# Tuning a minibinder against a Fis-like DNA-binding protein

The starting design was an 81-residue helical minibinder, modelled against a putative Fis-like DNA-binding protein from Gammaproteobacteria.

Target sequence: MDNKLVKHTHTAQPTTPPQTLRDSVHHSMTSYFKQLDGQPVTDVYQMVLAEIEAPLFETVMAYTKDNQTKASELLGLNRGTLRKKLKQYGLL

Starting design: SKIEEVVREGRRLFEKFLRASPELVEGPYGAFVTRLQGKLPAMVPLRKYERETGERFSEAEIAEVLRLAVEAAREAVREAQ

Predicted complex (target, then binder):
Amino acid sequence: MDNKLVKHTHTAQPTTPPQTLRDSVHHSMTSYFKQLDGQPVTDVYQMVLAEIEAPLFETVMAYTKDNQTKASELLGLNRGTLRKKLKQYGLL
Amino acid sequence: SKIEEVVREGRRLFEKFLRASPELVEGPYGAFVTRLQGKLPAMVPLRKYERETGERFSEAEIAEVLRLAVEAAREAVREAQ
């Protein structure tokens, strides 16, 4: 009579790396918040956004040859908002 | 220096992150994940350092720490490969 009780100690199984930017952000931020374990943090919103916004504004300004009106139209932002973001990222 | 110490501690924390979740840096957006995670609070323990030592970081010093933290995270990924 073979009655095997096997208790598996599981390590995290290898998974397919995230294949999209959206999944990569979601997965990495989920891991980040798990590591916090209740530790208070601030400025996460801006830190995350900057990874996308800075290169986006840089490339749009290059594409429009620094024309803020055309850039604001392309981005769908009003000019005041665009100027604020450009100053924030040192592009103005 | 306080900058070097915080960056070194941040790298140790980032290396812990890599060991726990290596798949995050293996995909097509691994460079993006590395840059993002290398600068986030908790991986760059600036405020913890200030509380423990009484020293303060200026805005310019914070910008430098964040730049160095991202480079240290990239180095950690390269060394893990």
């Amino acid at each position: 009579m073979d009655n095997k009780l096997v208790k598996h100690t599981h390590t995290a199984q290898p998974t397919t790396p995230p294949q999209t930017l959206r999944d990569s952000v979601h997965h990495s931020m989920t891991s980040y918040f798990k590591q916090l374990d209740g530790q208070p943090v601030t400025d996460v919103y801006q830190m995350v956004l900057a990874e996308i916004e800075a290169p986006l504004f840089e490339t749009v300004m290059a594409y429009t040859k620094d024309n803020q009106t055309k850039a604001s139209e392309l981005l769908g932002l009003n000019r005041g908002t665009l100027r604020k973001k450009l100053k924030q990222y040192g592009l103005l | 220096s306080k900058i070097e110490e915080v960056v070194r501690e941040g790298r140790r924390l980032f290396e812990k992150f890599l060991r726990a979740s290596p798949e995050l840096v293996e995909g097509p957006y691994g460079a993006f994940v590395t840059r993002l995670q290398g600068k986030l609070p908790a991986m760059v323990p600036l405020r913890k350092y200030e509380r423990e030592t009484g020293e303060r970081f200026s805005e310019a010093e914070i910008a430098e720490v964040l730049r160095l933290a991202v480079e240290a995270a990239r180095e950690a990924v390269r060394e893990a490969q």

The binder's third helix supplied most of the interface. Phe32, Leu36 and Leu40 lay along a largely hydrophobic strip that included target Leu21, Val25, Met29, Tyr32 and Val48, while Arg35 and Lys39 formed salt bridges with target Glu51. The second helix and the following loop reached toward the target's N-terminal segment, and Phe17 in the first helix rested on target Ser31 and Gln35.

All structures here were computer models, and every effect on binding was predicted from them, not measured. Each mutant was compared with its parent, the best design up to that point.

## 1. Position 2

The first mutant had arginine in place of Lys2, a first-helix residue with no persistent target contact. It ranked far lower than the parent and could not be placed reliably on the target. The contacts did not explain why so conservative a mutation mattered.

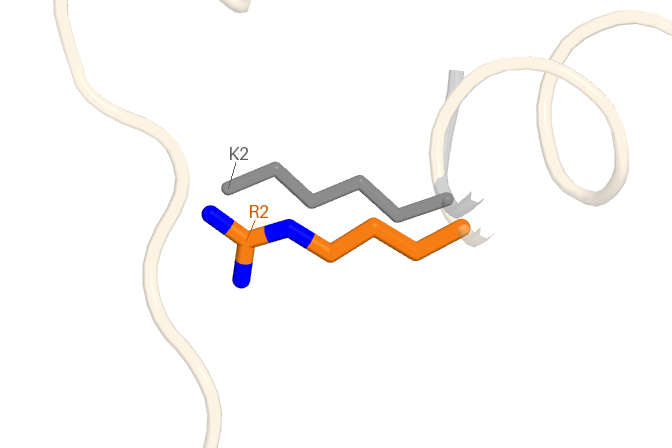
Arginine in place of Lys2, overlaid on the parent's pose with no target residue near enough to draw; close-ups show old side chains in gray, new ones in orange and target residues in blue. These views use one predicted model apiece and draw its polar contacts as dashes; the text counts only contacts that most of the models share.

## 2. Positions 21, 23 and 24

This mutant combined glutamine in place of Ser21, alanine in place of Glu23 and valine in place of Leu24. Ser21 had grazed target Ser31, Glu23 had hydrogen-bonded to target His27, and Leu24 had rested on target Pro18, His27 and Ser28. The modelled interface deteriorated sharply, leaving no dependable binding position. Shortening both side chains beside the target histidine may have contributed, but no mutation was tested separately.

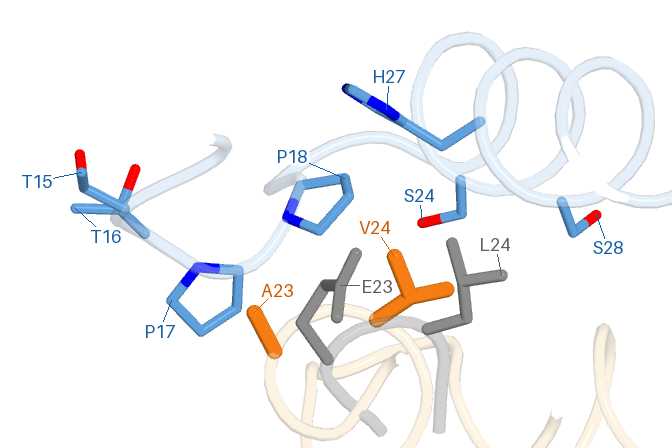
Alanine in place of Glu23 and valine in place of Leu24, near target Pro18, His27 and Ser28.

## 3. Position 40

Glutamine went in place of Leu40, which had packed from the third helix against target Met29 and Tyr32. The mutant ranked higher and became the parent. Gln40 kept both partners. Elsewhere, binder Lys16 reached target Gln35, binder Gln37 and Pro41 gained packing against target Tyr32, and binder Phe32 lost target Ile52. The benefit may have come from a small resettling of the binder more than from the amide itself.

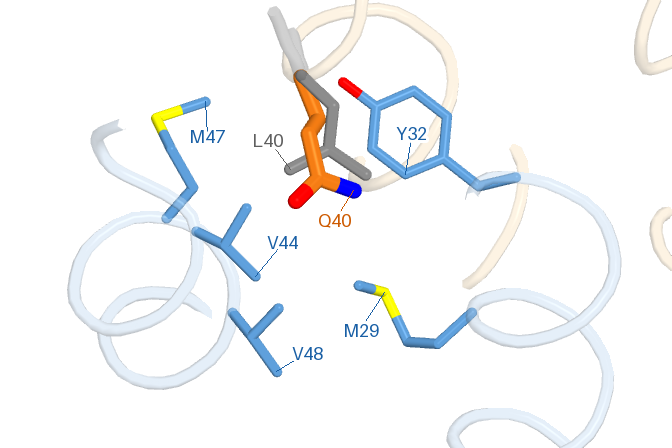
Glutamine in place of Leu40, among target Met29, Tyr32, Val44 and Met47.

## 4. Positions 21, 32 and 43

Next came threonine in place of Ser21, leucine in place of Phe32 and glycine in place of Met43. In this parent, Ser21 hydrogen-bonded to target Ser31, Phe32 covered target Leu21, Val25 and Glu51, and Met43 met target Met47. The mutant was expected to be a much weaker binder, and its placement was uncertain. Lost hydrophobic bulk and a helix-loosening glycine were both plausible causes.

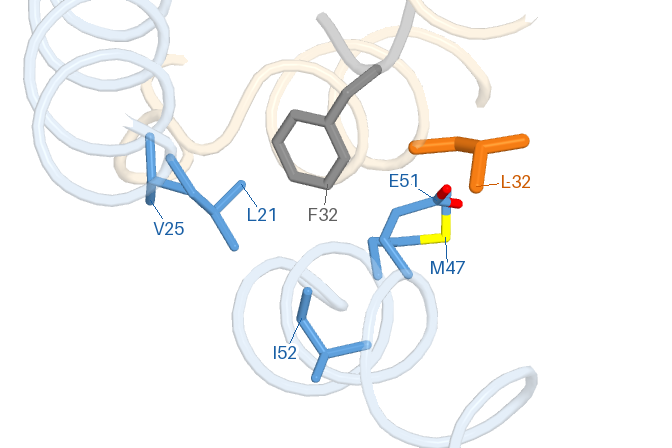
Leucine in place of Phe32, overlaid on the parent's pose beside target Leu21, Val25 and Glu51.

## 5. Positions 23, 24 and 47

The mutations were histidine in place of Glu23, glutamine in place of Leu24 and threonine in place of Arg47. Glu23 had by now settled along target Thr15, Thr16 and Pro17, Leu24 still touched target Pro18, His27 and Ser28, and Arg47 formed a salt bridge with target Asp43. The design ranked far lower, with no convincing complex. It gave up a nonpolar contact and a charge pair together, so their effects could not be separated.

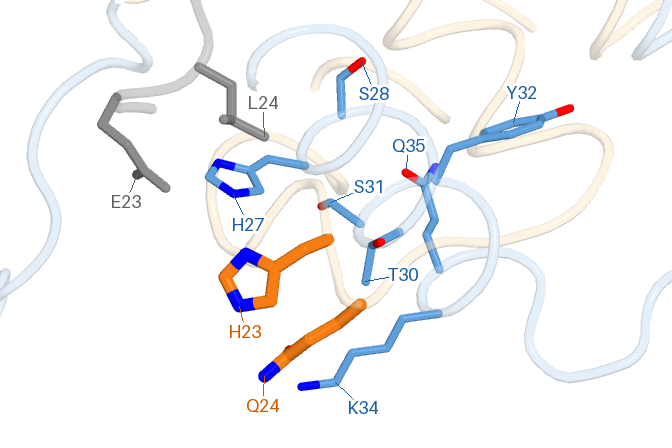
Histidine in place of Glu23 and glutamine in place of Leu24, overlaid on the parent's pose near target His27, Ser28 and Ser31.

## 6. Position 47

Proline was put in place of Arg47, the third-helix partner of target Asp43. The modelled interface deteriorated severely, and no trustworthy arrangement emerged. Proline carries no charge and lacks the backbone NH that a helix uses, so it probably cost both the salt bridge and local helical geometry.

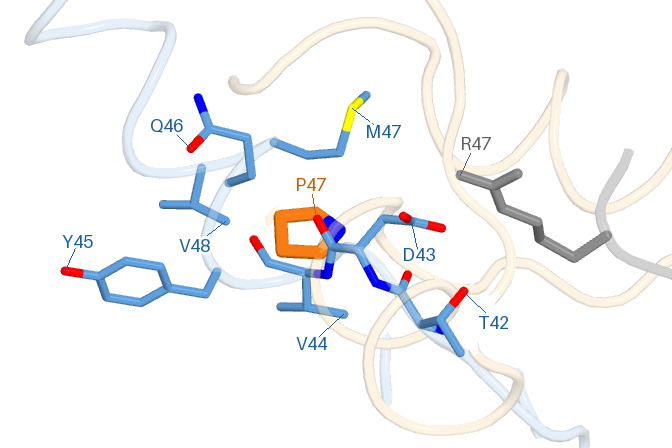
Proline in place of Arg47, overlaid on the parent's pose near target Asp43 and Val44.

## 7. Position 21

This mutant carried tyrosine in place of Ser21, the loop residue hydrogen-bonded to target Ser31. It ranked far below the parent and had no well-defined position on the target. A bulky ring presumably could not fit where serine's small hydroxyl had approached so closely.

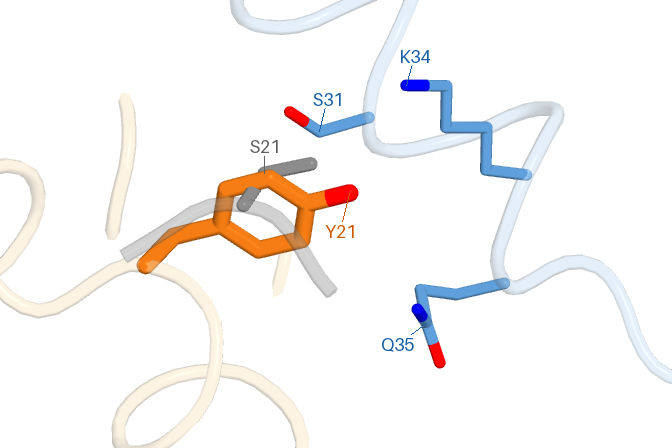
Tyrosine in place of Ser21, with target Ser31, Lys34 and Gln35.

## 8. Positions 21, 35 and 44

Tyrosine in place of Ser21 returned, alongside lysine in place of Arg35 and histidine in place of Val44. Ser21 had bonded to target Ser31, Arg35 had paired with target Glu51, and binder Val44 had brushed target Tyr32, Leu36, Gln39 and Val41. Much weaker binding was predicted, without a reliable docking geometry. The tyrosine alone had done similar damage, so little could be learned about the other two.

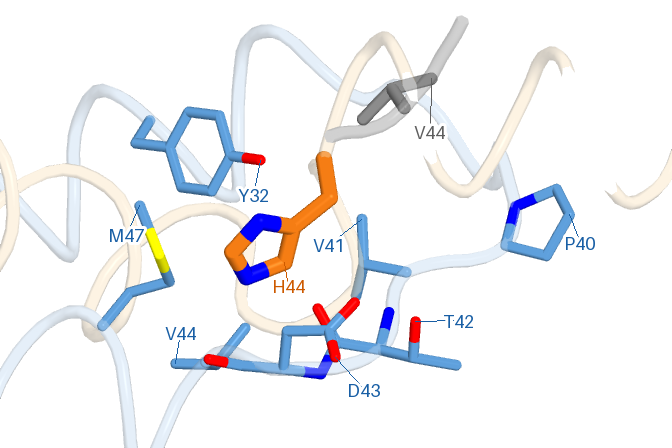
Histidine in place of binder Val44, overlaid on the parent's pose near target Tyr32, Pro40 and Val41.

## 9. Positions 17, 24 and 80

Here the binder took valine in place of Phe17, arginine in place of Leu24 and leucine in place of Ala80. Phe17 had lain against target Ser28 and Ser31, with a backbone hydrogen bond to target Gln35. Leu24 had touched target Pro18, His27 and Ser28, while Ala80 had no lasting contact. The mutant ranked far lower, its orientation unresolved. Losing the ring or introducing charge at a packed site could each have been responsible.

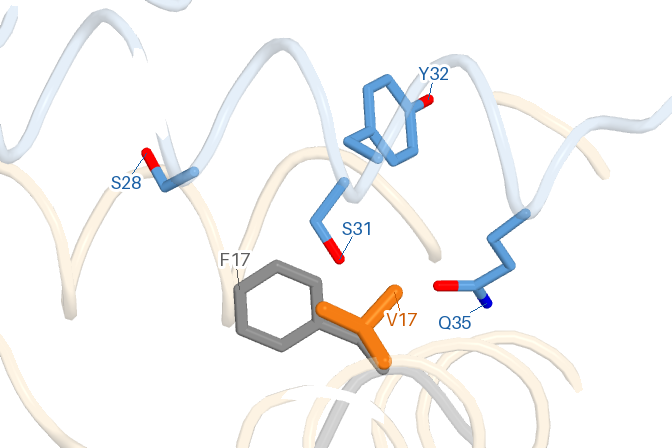
Valine in place of Phe17, overlaid on the parent's pose with target Ser28, Ser31 and Gln35.

## 10. Position 21

Valine went in place of Ser21, the hydrogen-bond partner of target Ser31. The mutant ranked lower. Val21 still touched that serine, but without the bond. Binder Pro28 and Phe32 gained packing, while binder Glu23 and Glu26 lost some and binder Gln37 lost its hydrogen bond to target Ser28. Together with the tyrosine result, this suggested that the loop suited a small, polar residue.

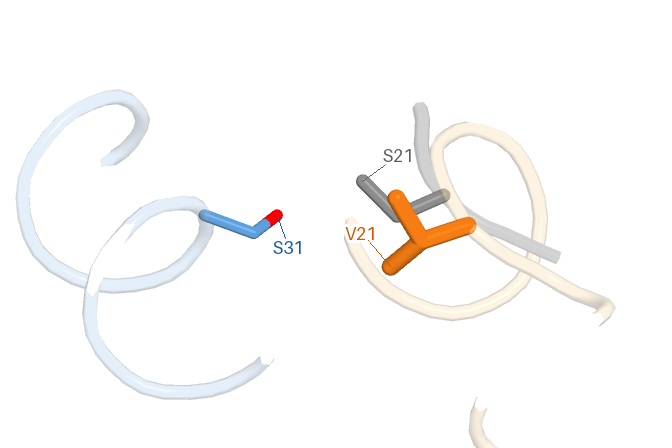
Valine in place of Ser21, beside target Ser31.

## 11. Positions 23, 32 and 47

This mutant had serine in place of Glu23, arginine in place of Phe32 and lysine in place of Arg47. The old residues had engaged, respectively, target Thr15 through Pro17; target Leu21, Val25 and Glu51; and target Asp43. The modelled interface deteriorated greatly, and no new contacts could be assigned with confidence. Placing a charge against the target's leucine and valine was a likely cause, though it was not isolated.

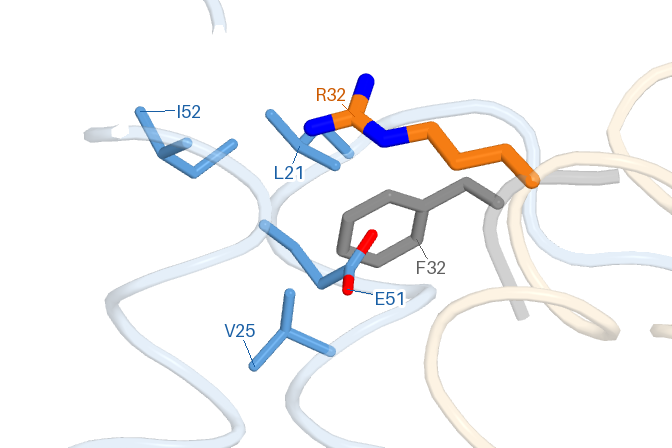
Arginine in place of Phe32, overlaid on the parent's pose with target Leu21, Val25, Glu51 and Ile52.

## 12. Position 41

Tryptophan was put in place of Pro41, a third-helix residue that had leaned on target Tyr32. The mutant was expected to be a stronger binder and was carried forward. Trp41 spanned target Tyr32, Gln35 and Leu36, and binder Arg51 reached target Pro40, although binder Gln37 lost its bond to target Ser28 and Gln40 left target Met29. The broad indole probably covered surface that proline could not reach, and removing proline may also have helped the helix.

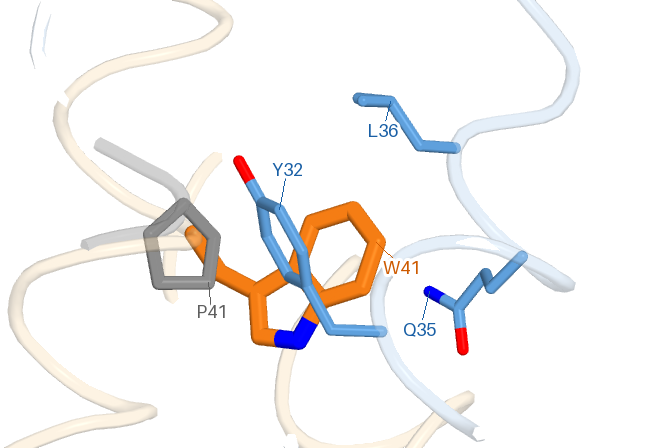
Tryptophan in place of Pro41, with target Tyr32, Gln35 and Leu36.

## 13. Position 23

Asparagine went in place of Glu23, which had run along target Thr15, Thr16 and Pro17. The ranking hardly moved, and the parent was kept. Asn23 touched target Thr15 and hydrogen-bonded to the backbone of target Thr16, apparently an even trade for the lost packing.

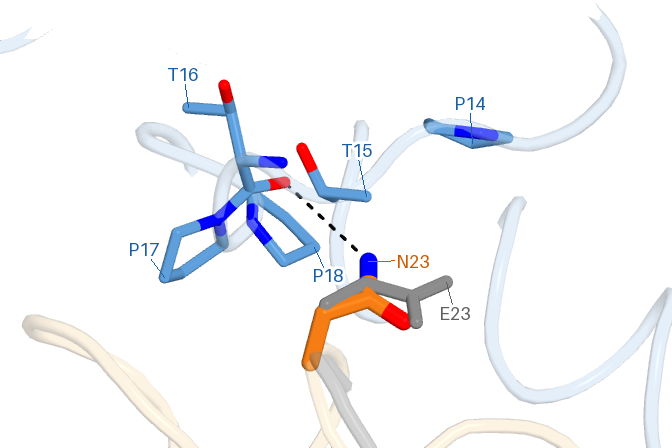
Asparagine in place of Glu23, alongside target Pro14 through Pro18.

## 14. Positions 26, 37 and 40

The mutations were glutamine in place of Glu26, leucine in place of Gln37 and leucine in place of Gln40, the last restoring the starting residue. Glu26 had skimmed target Pro17. Gln37 had contacted target Ser28 and Tyr32, with an apparently marginal hydrogen bond to the serine's backbone, and Gln40 had touched target Tyr32.

The modelled interface improved, and this mutant became the parent. Gln26 remained peripheral, Leu37 kept both packing partners, and Leu40 reached target Met29, Tyr32, Val44 and Met47. Binder Phe17 and Val33 drew away from target Ser28. Fuller hydrophobic packing may have helped, but no single mutation could be credited. Since glutamine had earlier outranked leucine at position 40, the preference there may have depended on its neighbours.

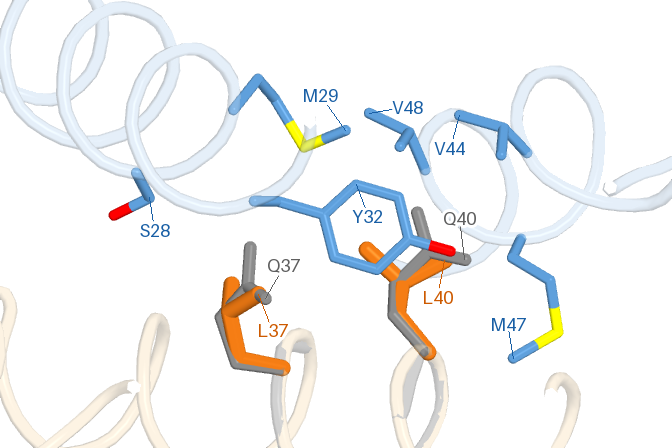
Leucine in place of both Gln37 and Gln40, with target Ser28, Met29, Tyr32, Val44 and Met47.

## 15. Position 29

Phenylalanine was put in place of Tyr29, a loop residue lying over target Gln19, Thr20, Leu21 and Ser24. Predicted binding was essentially unchanged, so the tyrosine stayed. Phe29 kept the same partners, suggesting that the hydroxyl added little to the ring's packing.

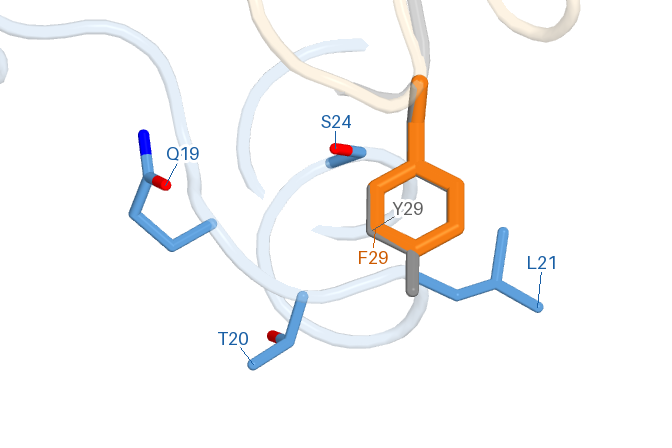
Phenylalanine in place of Tyr29, with target Gln19, Thr20, Leu21 and Ser24.

## 16. Position 36

This mutant had tyrosine in place of binder Leu36, which had sat against target Val48 and Glu51. It ranked lower. Tyr36 added contacts with target Val25 and Met29 and a hydrogen bond to target Ser28, and binder Phe17, Phe32 and Val33 gained packing. However, target Gln35 lost its backbone hydrogen bonds with binder Leu13 and Phe17 and its contact with binder Lys16. The larger ring may have shifted the binder enough to disturb the first helix's fit.

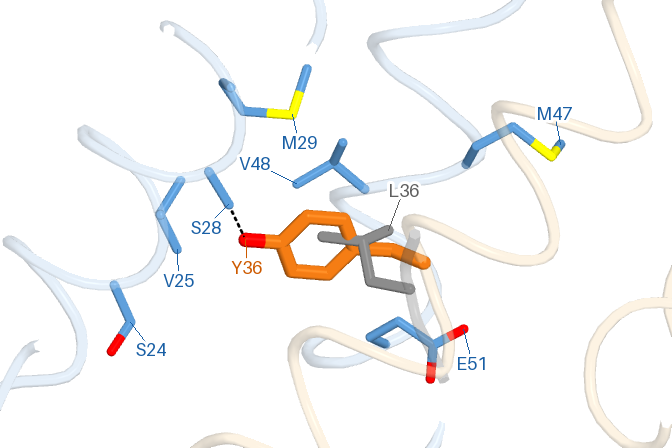
Tyrosine in place of binder Leu36, among target Val25, Ser28, Met29, Val48 and Glu51.

## 17. Position 66

Lysine went in place of Leu66, which had reached target Met47 from the fourth helix. The mutant ranked about level with the parent and was not adopted. Lys66 still touched the methionine, though binder Lys39 no longer did. Lysine's aliphatic stem could probably stand in for leucine there.

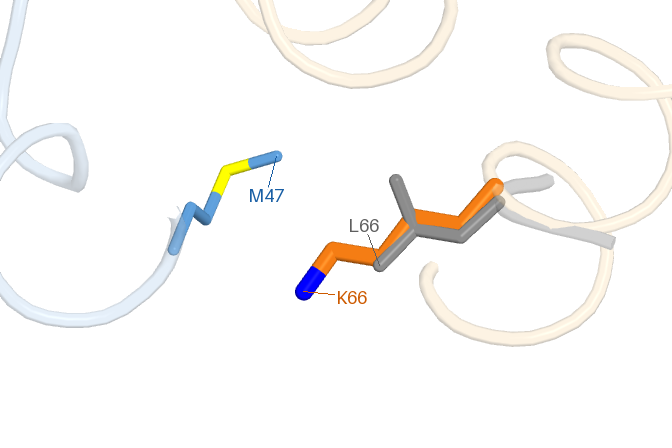
Lysine in place of Leu66, beside target Met47.

## 18. Position 63

Arginine was put in place of Ala63, a fourth-helix residue without a consistent target partner. The modelled interface was much the same, and the parent remained. Arg63 found no partner either, as might be expected outside the binding face.

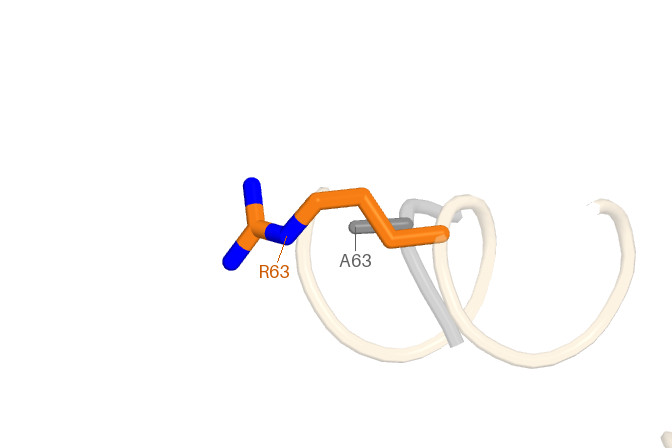
Arginine in place of Ala63, with no target residue near enough to draw.

## 19. Positions 23, 40 and 51

This mutant combined proline in place of Glu23, phenylalanine in place of Leu40 and lysine in place of Arg51. Glu23 had lined target Thr15 through Pro17, Leu40 had nestled among target Met29, Tyr32, Val44 and Met47, and Arg51 had touched target Pro40. The result was expected to be a weaker binder. Pro23 kept the old contacts, Phe40 added target Val48, and binder Leu24 gained target Pro14, but Lys51 lost its partner and binder Lys39 left target Met47. Crowding by the ring, a constrained backbone or the lost contacts could each have contributed.

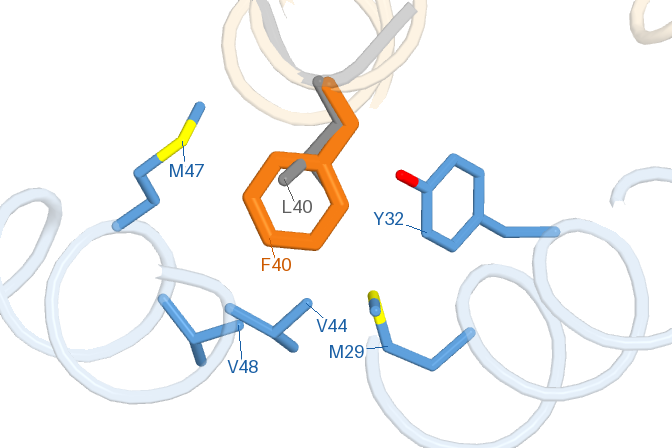
Phenylalanine in place of Leu40, among target Met29, Tyr32, Val44, Met47 and Val48.

## The final design and what the target favors

Mutant 14 was the best overall, ranking far higher than the start with a confidently predicted interface. It carried glutamine in place of Glu26, leucine in place of Gln37 and tryptophan in place of Pro41.

Final design: SKIEEVVREGRRLFEKFLRASPELVQGPYGAFVTRLLGKLWAMVPLRKYERETGERFSEAEIAEVLRLAVEAAREAVREAQ

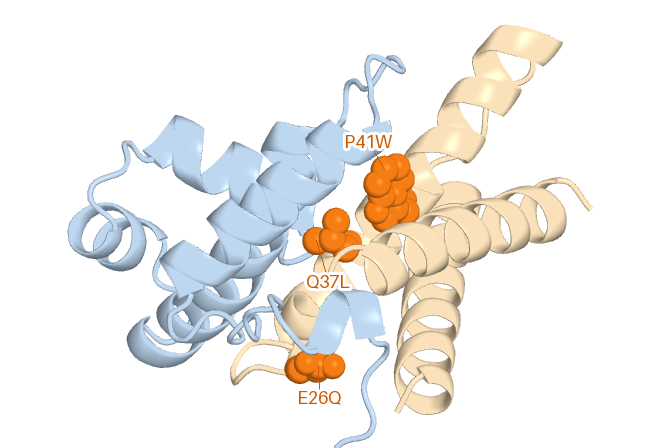
The final complex, with the target in pale blue, the binder in pale orange and side chains that differ from the start as orange spheres.

The predictions favored a hydrophobic third-helix face made of Phe32, Leu36, Leu37, Leu40 and Trp41. The clearest single lesson was a large aromatic at binder position 41, spanning target Tyr32, Gln35 and Leu36, while position 40 accepted leucine or glutamine. Basic residues flanked this face, with Arg35 and Lys39 meeting target Glu51 and Arg47 meeting target Asp43. Beyond it, the best models kept a small hydrogen-bonding serine at binder position 21, nonpolar packing from Phe17 and Leu24, an aromatic ring at position 29 and the first helix's backbone bonds to target Gln35.

Asparagine at binder position 23, arginine at 63 and lysine at 66 were tolerated without benefit. The predictions disfavored tyrosine or valine at 21, tyrosine at 36, proline at 47 and, for no evident reason, arginine at 2. Replacing Phe17, Leu24 or Phe32 also looked risky, though these were changed only in combination with other mutations. Extra bulk was favored at position 41, but more contacts did not by themselves predict stronger binding.